# Building a helical minibinder around the loop tryptophan of a bacterial acylphosphatase

The residue to keep your eye on here is a tryptophan in a loop of the target, a large aromatic surface that two of the binder's helices both reach. The target is an acylphosphatase from a Gammaproteobacteria bacterium, one of a family of small enzymes that hydrolyse acyl phosphates. Nothing below was measured: the structures and the binding outcomes alike came out of a model, and whether any of these designs binds in reality is unknown.

Target sequence: MIEARKYTVSGLVQGVWYRRHAAEAATEIGIQGWVRNIPEGKVELLAKGDHEQFDQLQLALWKGSPMSNVTDVVFEPAEDFTAEGFTINWVEPPN

Starting binder, 64 residues: SEELEDFLYKRSKSIYLSVKKEGRKLTSKERKELKEIAKIFKANAKYELYLDQYFAVLRILKNN

Predicted complex (target, then binder):
Amino acid sequence: MIEARKYTVSGLVQGVWYRRHAAEAATEIGIQGWVRNIPEGKVELLAKGDHEQFDQLQLALWKGSPMSNVTDVVFEPAEDFTAEGFTINWVEPPN
Amino acid sequence: SEELEDFLYKRSKSIYLSVKKEGRKLTSKERKELKEIAKIFKANAKYELYLDQYFAVLRILKNN
């Protein structure tokens, strides 16, 4: 019923407000977890929710932010985790 | 502050969305305002929240 997923988003998704829009959407949906930039210009979300919440999240992640251009959204099962709400990790990945 | 960051973010986004909706270029006033906003974000870029905002505003200025 409640599942943990790791989403990887590809495209023009860094430096375009993507993490902020993803976090706003996840919060409105009620998904717990966090979002971060990862290497190769991608964005990663760790998210906990049910199927209906994930369906809504999928749509939001493809929509992205106004300046973004999303080319792929994939996910895989993730190990359970504890989070209070949905947050943004602003730390940039290493060079 | 976070309140200032949020205000400047919302202002930048409003300008961009207006330009996109109307299919137009930035006005001189809008361009000047975005440049000042970018300076504020750059001055605080040691906080990575502001660095992300800085890059986004630079992209608006470059492409519009």

That tryptophan is W17 of the target. In the starting model, Y9, S12 and K13 on the binder's helix 1 and A56 and I60 on its helix 3 packed against it, while Q53 hydrogen-bonded to it. Around this centre sat two target arginines, R19 and R20, met by binder acids D52, E5 and D6. W90 lay under L49 and E48, and P66 and M67 met Y16 and L17. Each design below was compared with the best one so far, which I'll call the template.

## The W17 surface

The first design paired two mutations, S12T + A56E, and the effect on the binder's predicted hold on the target was to make it looser. Both S12 and A56 had packed on W17, and the model gave no confident placement for either replacement. A plausible reason is that glutamate put bulk and charge where a small, nonpolar alanine had faced an aromatic ring, but the pair can't be separated. The template stayed as it was.

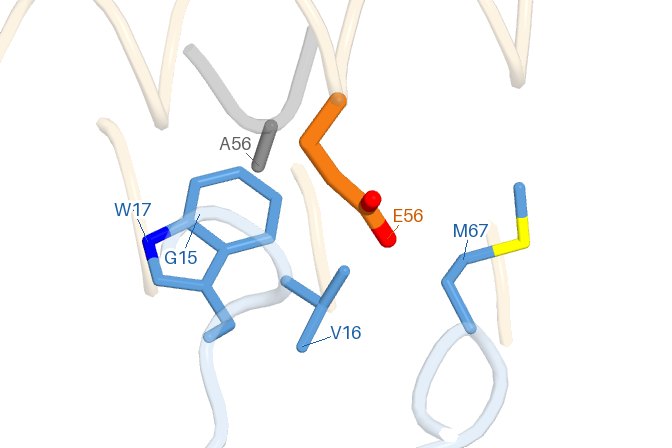
A56E near target residues G15, V16, W17 and M67, with the old side chain in gray, the new one in orange and the target in blue. The close-ups each come from a single predicted structure, whose polar contacts are dashed; the text goes by what most predictions agree on, which may be fewer bonds.

Introducing Q53I into the binder lowered its predicted affinity for the target. Q53, on helix 3, had hydrogen-bonded to W17. Isoleucine's side chain can't form hydrogen bonds, which is probably what hurt, although the new side chain had no reliable position to inspect. The template was kept.

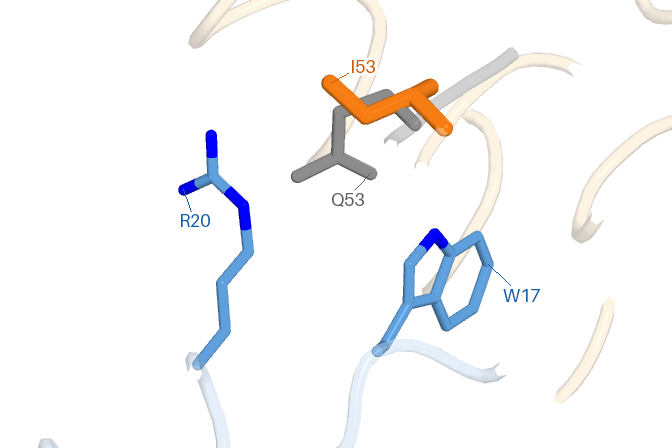
Q53I beside target residues W17 and R20.

The consequence of Y9Q was weakened binding, as modelled. Y9 sits on helix 1 and had packed on both W17 and R20. Glutamine is polar and has no aromatic ring to lay against them, a likely cost at this spot, though its own contacts couldn't be placed with confidence. Y9 stayed in the template.

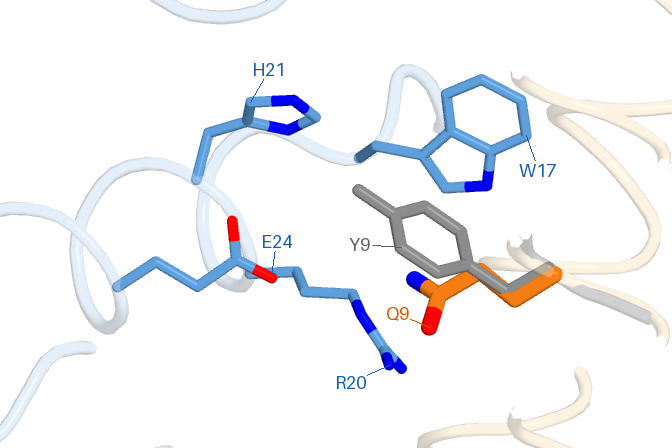
Y9Q, laid onto the earlier design's pose, near target residues W17, R20, H21 and E24.

In this model, Y9P appeared to leave the binder worse at binding the target. The same tyrosine contacts with W17 and R20 were at stake, and again the variant's pose was uncertain. Proline also lacks the aromatic ring, and it tends to disrupt helices, so either could have contributed. The template didn't change.

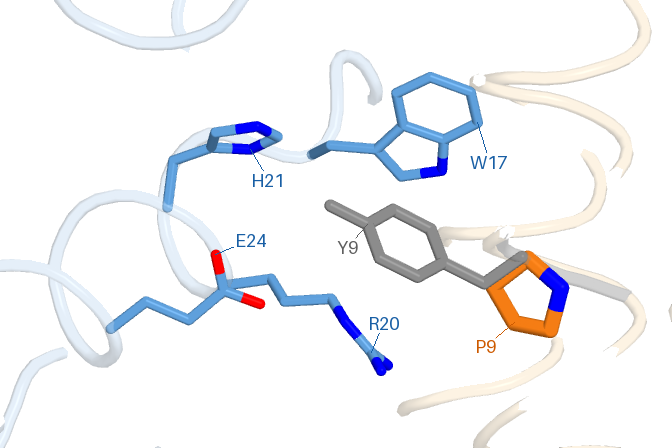
Y9P, laid onto the earlier design's pose, near target residues W17, R20, H21 and E24.

## R19 and the W90 patch

Swapped into the template, the D52Y + R59I change impaired predicted binding to the target. Both residues are on helix 3. D52 had formed a salt bridge with R19 and packed on W90, despite sitting near the like-charged E92; R59 had packed on L12, V16 and M67. Neither new side chain was placed confidently. Losing the negative charge opposite R19 is one likely contributor, but the two mutations weren't tested apart. Neither was carried forward.

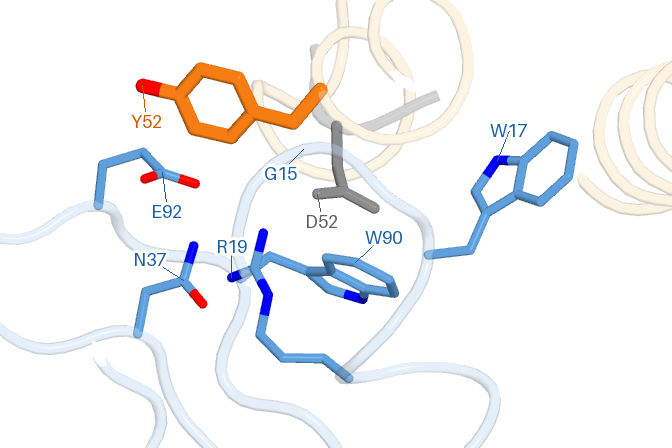
D52Y, laid onto the earlier design's pose, near target residues G15, W17, R19, N37, W90 and E92.

Modelled in complex with the target, the L49A variant was seemingly a much stronger binder. L49 had packed on W90 from helix 3, and A49 still did. Elsewhere, Y47 gained packing on P93 and Q53 on R20, while D6 lost its salt bridge with R20 and S12 its packing on W17. Perhaps leucine's bulk simply wasn't needed beside W90, though that alone hardly accounts for so large a gain. A49 went into the template.

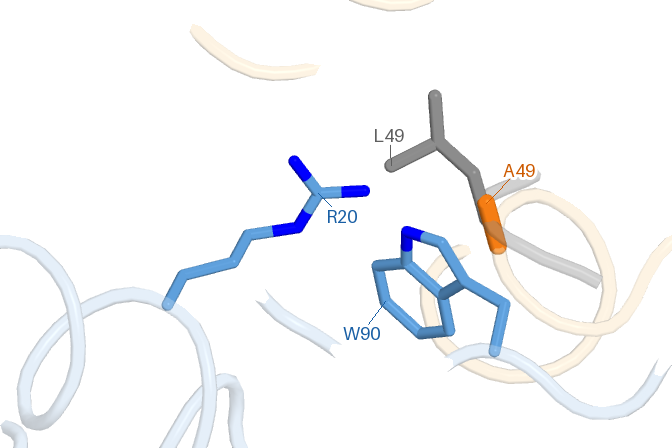
L49A beside target residues R20 and W90.

## The P93 edge and the helix 1 contact with W17

For K46Q, the effect on the binder's predicted hold was neither tighter nor looser. K46 is in the loop before helix 3, where it made only marginal contact with P93, and glutamine did the same. With so little interaction at stake, swapping a charged side chain for a neutral polar one probably had little to act on. The template kept K46.

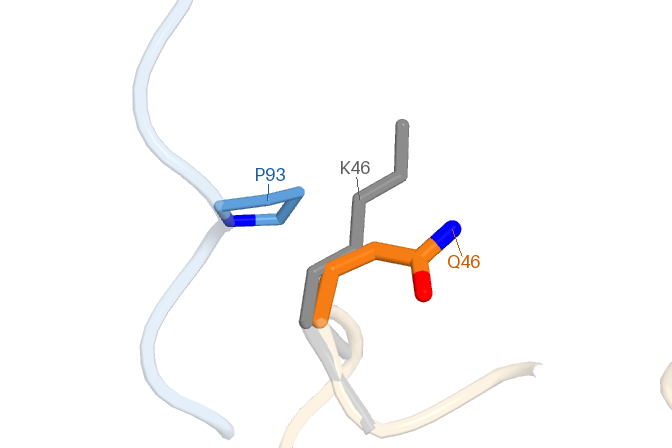
K46Q near target residue P93.

Introducing S12A + F55N into the binder raised its predicted affinity for the target. In the template, S12 had come to graze W17 only lightly; A12 packed on it. F55, on helix 3, had a slight contact with G15, and N55 had no more. K13's hydrogen bond to H21 disappeared, as did a backbone-to-backbone one between A56 and G15. Alanine's nonpolar surface may suit the tryptophan better than serine's hydroxyl, but the model doesn't say how much each mutation gave. Both joined the template.

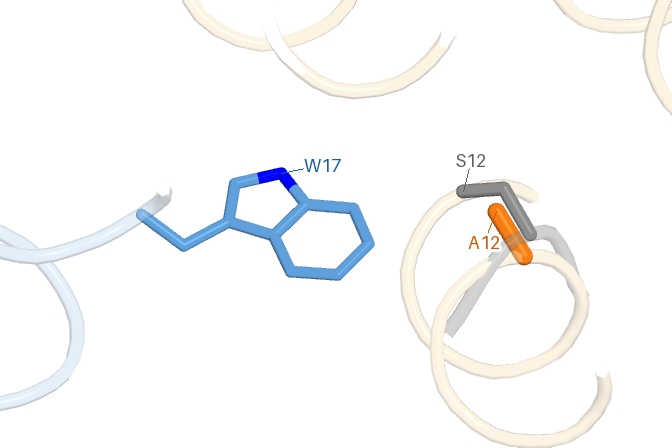
S12A beside target residue W17.

The consequence of Y9W + K46R was strongly weakened binding, in the model's estimate. Y9 had still been packing on W17 and R20, and K46 had still been marginal at P93; neither replacement got a trustworthy pose. Tryptophan is aromatic too, so if Y9W was responsible, its larger size or missing hydroxyl might matter, but the pairing leaves that open. The template held.

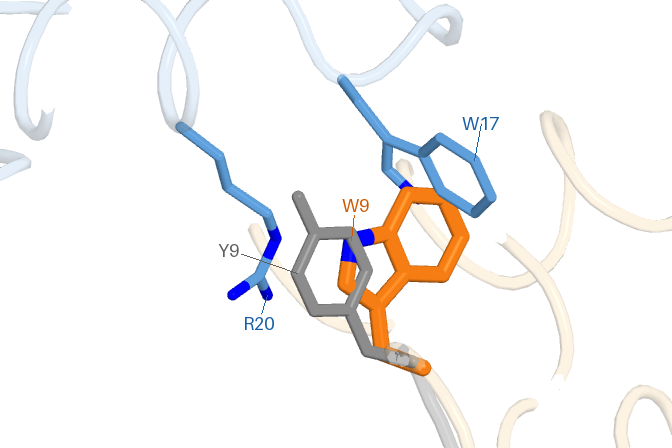
Y9W, laid onto the earlier design's pose, near target residues W17 and R20.

K46Q was then modelled again, this time in the updated template, and it appeared to leave the binder no better or worse at binding the target. The slight contact with P93 was the same before and after. The repeat suggests that the lysine's charge contributes little here, in either background. K46 remained.

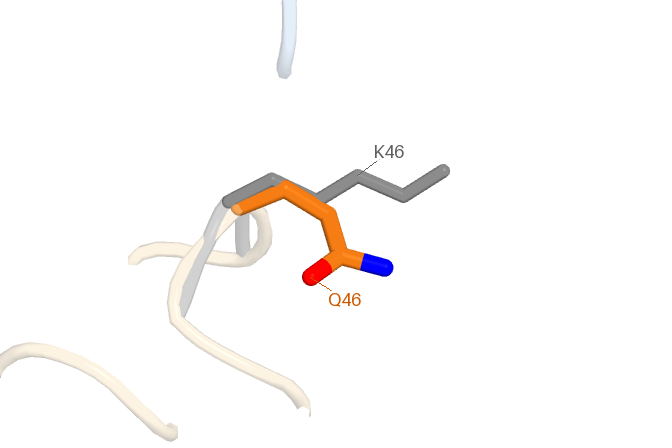
K46Q in the updated binder, where no target residue is close enough to be drawn.

## The arginines and their partners

Swapped into the template, the E5H + E48K change severely impaired predicted binding to the target. E5, on helix 1, had held a salt bridge with R20. E48, on helix 3, had one with R19, packed on W90 and V91, and hydrogen-bonded to V91's backbone. The new contacts couldn't be resolved. Putting a positive lysine near R19 would be expected to repel it, and E5H removed an acid facing R20, but this design couldn't divide the blame. The template kept both glutamates.

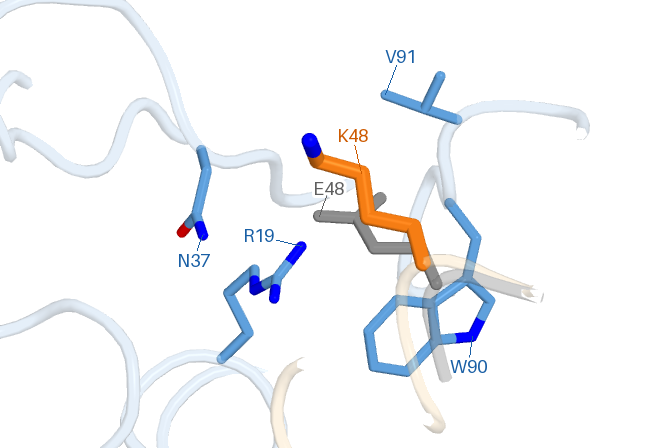
E48K, laid onto the earlier design's pose, near target residues R19, N37, W90 and V91.

Modelled in complex with the target, the Q53Y variant was seemingly a far weaker binder. Q53 had hydrogen-bonded to W17 and packed on R20; Y53 packed on W17 and hydrogen-bonded to R20 instead. Around it, E5 lost its salt bridge with R20, D6 picked one up, and K10 ended up close to that arginine with the same charge. Tyrosine's bulk probably fitted poorly here, even though it could still hydrogen-bond. Q53 stayed.

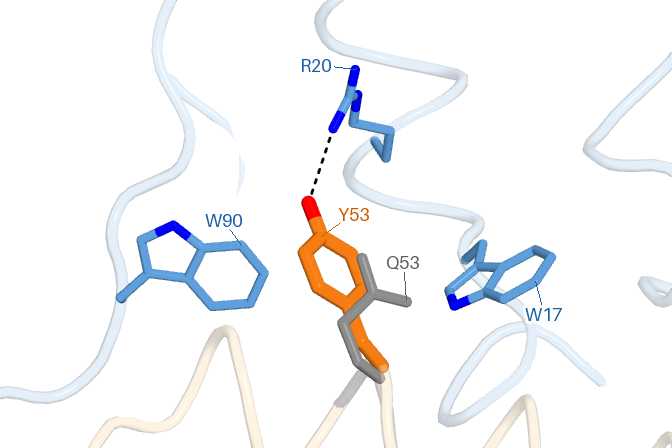
Q53Y beside target residues W17, R20 and W90.

E5A came next, on its own, and its effect on the binder's predicted hold was to make it much looser. E5's salt bridge with R20 was gone, and A5 made no steady contact with the target. D6 formed a salt bridge with R20 in its place, yet the prediction still fell sharply. So D6 didn't look like an equal substitute for E5, and the contacts don't show why. The glutamate was retained.

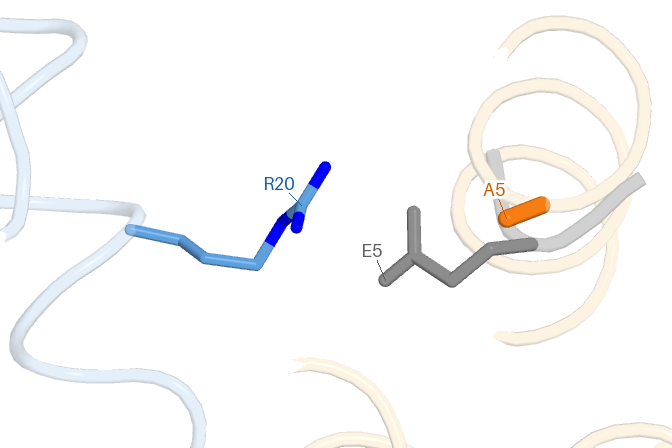
E5A near target residue R20.

Introducing Q53S into the binder raised its predicted affinity for the target. S53 kept the hydrogen bond to W17 and also packed on it, while giving up Q53's packing on R20. K13 gained a salt bridge with E24, and V57 began packing on W17. A short polar side chain may let the helix sit well against the ring without losing the hydrogen bond. S53 became part of the template.

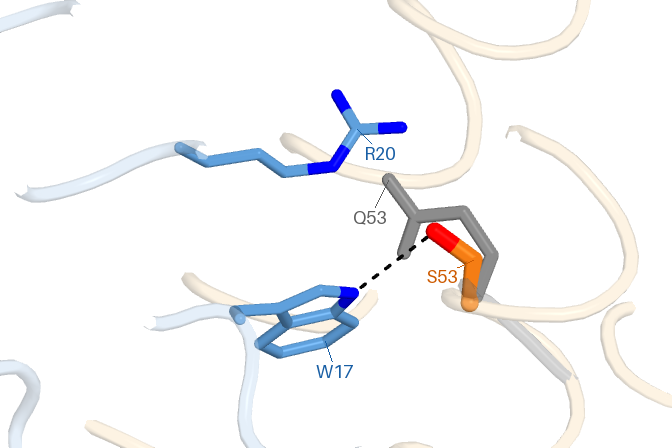
Q53S beside target residues W17 and R20.

## From the outer loop back to W90

The consequence of K46F + D52G was greatly weakened binding, according to the model. F46 did pack on P93 and P94, where K46 had barely reached. But D52 had held salt bridges with R19 and R20 and packed on W90, and G52 managed only light contact with G15 and W17. Losing that negative charge is the likelier problem, though the two mutations came together. The template stayed put.

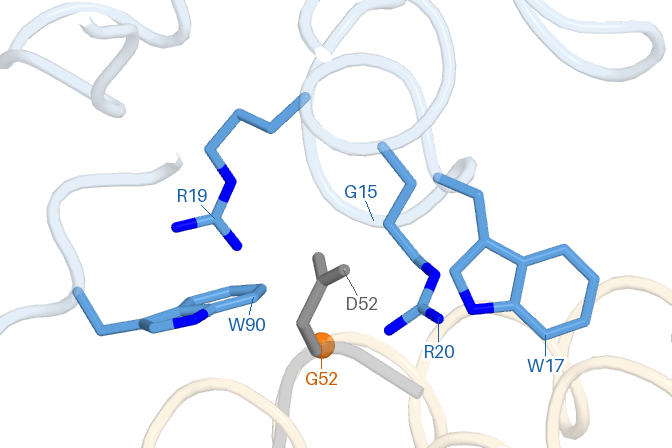
D52G near target residues G15, W17, R19, R20 and W90.

In this model, D6I + A56L appeared to leave the binder far worse at binding the target. Position 6 had no steady contact before or after. L56 packed on V16, W17 and M67, more than A56 had, but A12 and V57 lost their packing on W17 and R59 its packing on L12. The larger leucine may have crowded its neighbours, though D6I can't be ruled out. The template was unchanged.

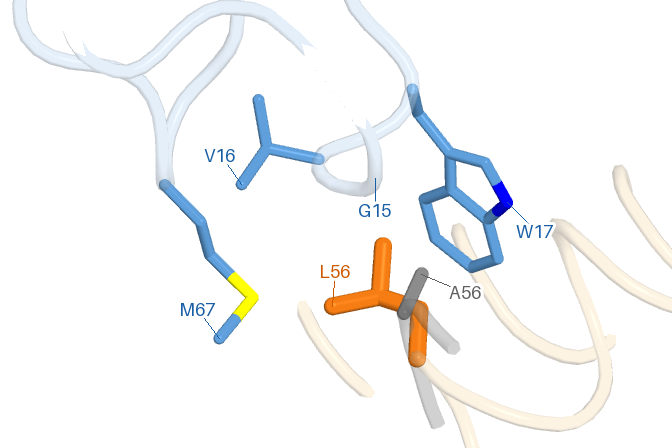
A56L near target residues G15, V16, W17 and M67.

Swapped into the template, the A49L change did not alter predicted binding to the target. It restored the starting leucine, which packed on W90 as A49 had. A12 and K13 lost their packing on W17, and K13 its salt bridge with E24, so the contacts don't explain the flat result. It does suggest that the value of alanine here depends on the rest of the binder. A49 stayed.

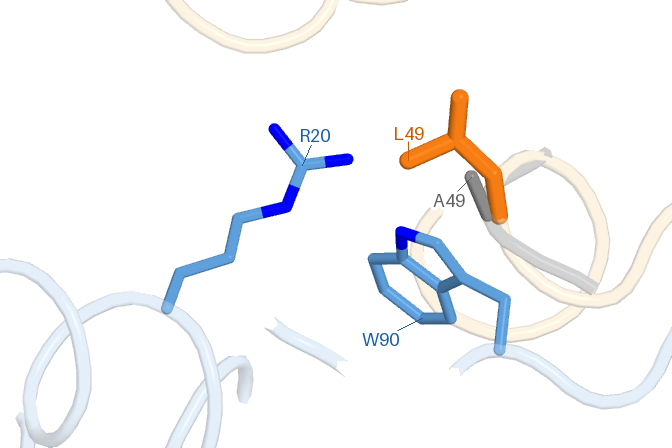
A49L near target residues R20 and W90.

The overall best was therefore the template carrying S12A + L49A + Q53S + F55N, predicted to bind far better than the starting design.

Final binder: SEELEDFLYKRAKSIYLSVKKEGRKLTSKERKELKEIAKIFKANAKYEAYLDSYNAVLRILKNN

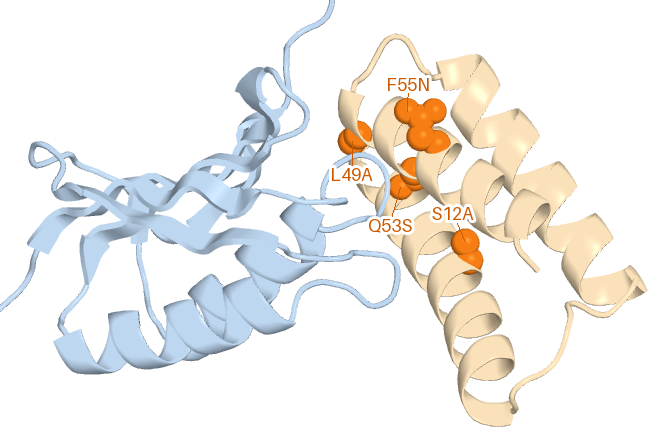
The whole final complex, with the target in pale blue, the binder in pale orange and the side chains that differ from the start as orange spheres.

## What this target wants from a binder

The predictions favor building around W17. Position 9 wants tyrosine: glutamine and proline each did worse alone, and tryptophan did worse alongside K46R. Position 53 wants something small that can still hydrogen-bond, since serine beat glutamine while isoleucine and tyrosine both fell short. Alanine looks suitable at 12 and 56, but every test there was paired with another mutation.

For R20, they favor glutamate at position 5, the clearest charge requirement because E5A failed on its own. Acids at 48 and 52 make sense opposite R19, and replacing them coincided with losses, though never in isolation. I'd avoid positive charge at 48 for the same reason, with the same doubt.

Against W90, position 49 accepts alanine or leucine, with alanine's advantage depending on the background. Position 46 tolerates lysine or glutamine, so it's a poor place to look for gains. R59 is best left alone, as its one replacement came with D52Y and went badly. Finally, more contact isn't automatically better: L56 and F46 both touched more of the target, in designs predicted to be far weaker.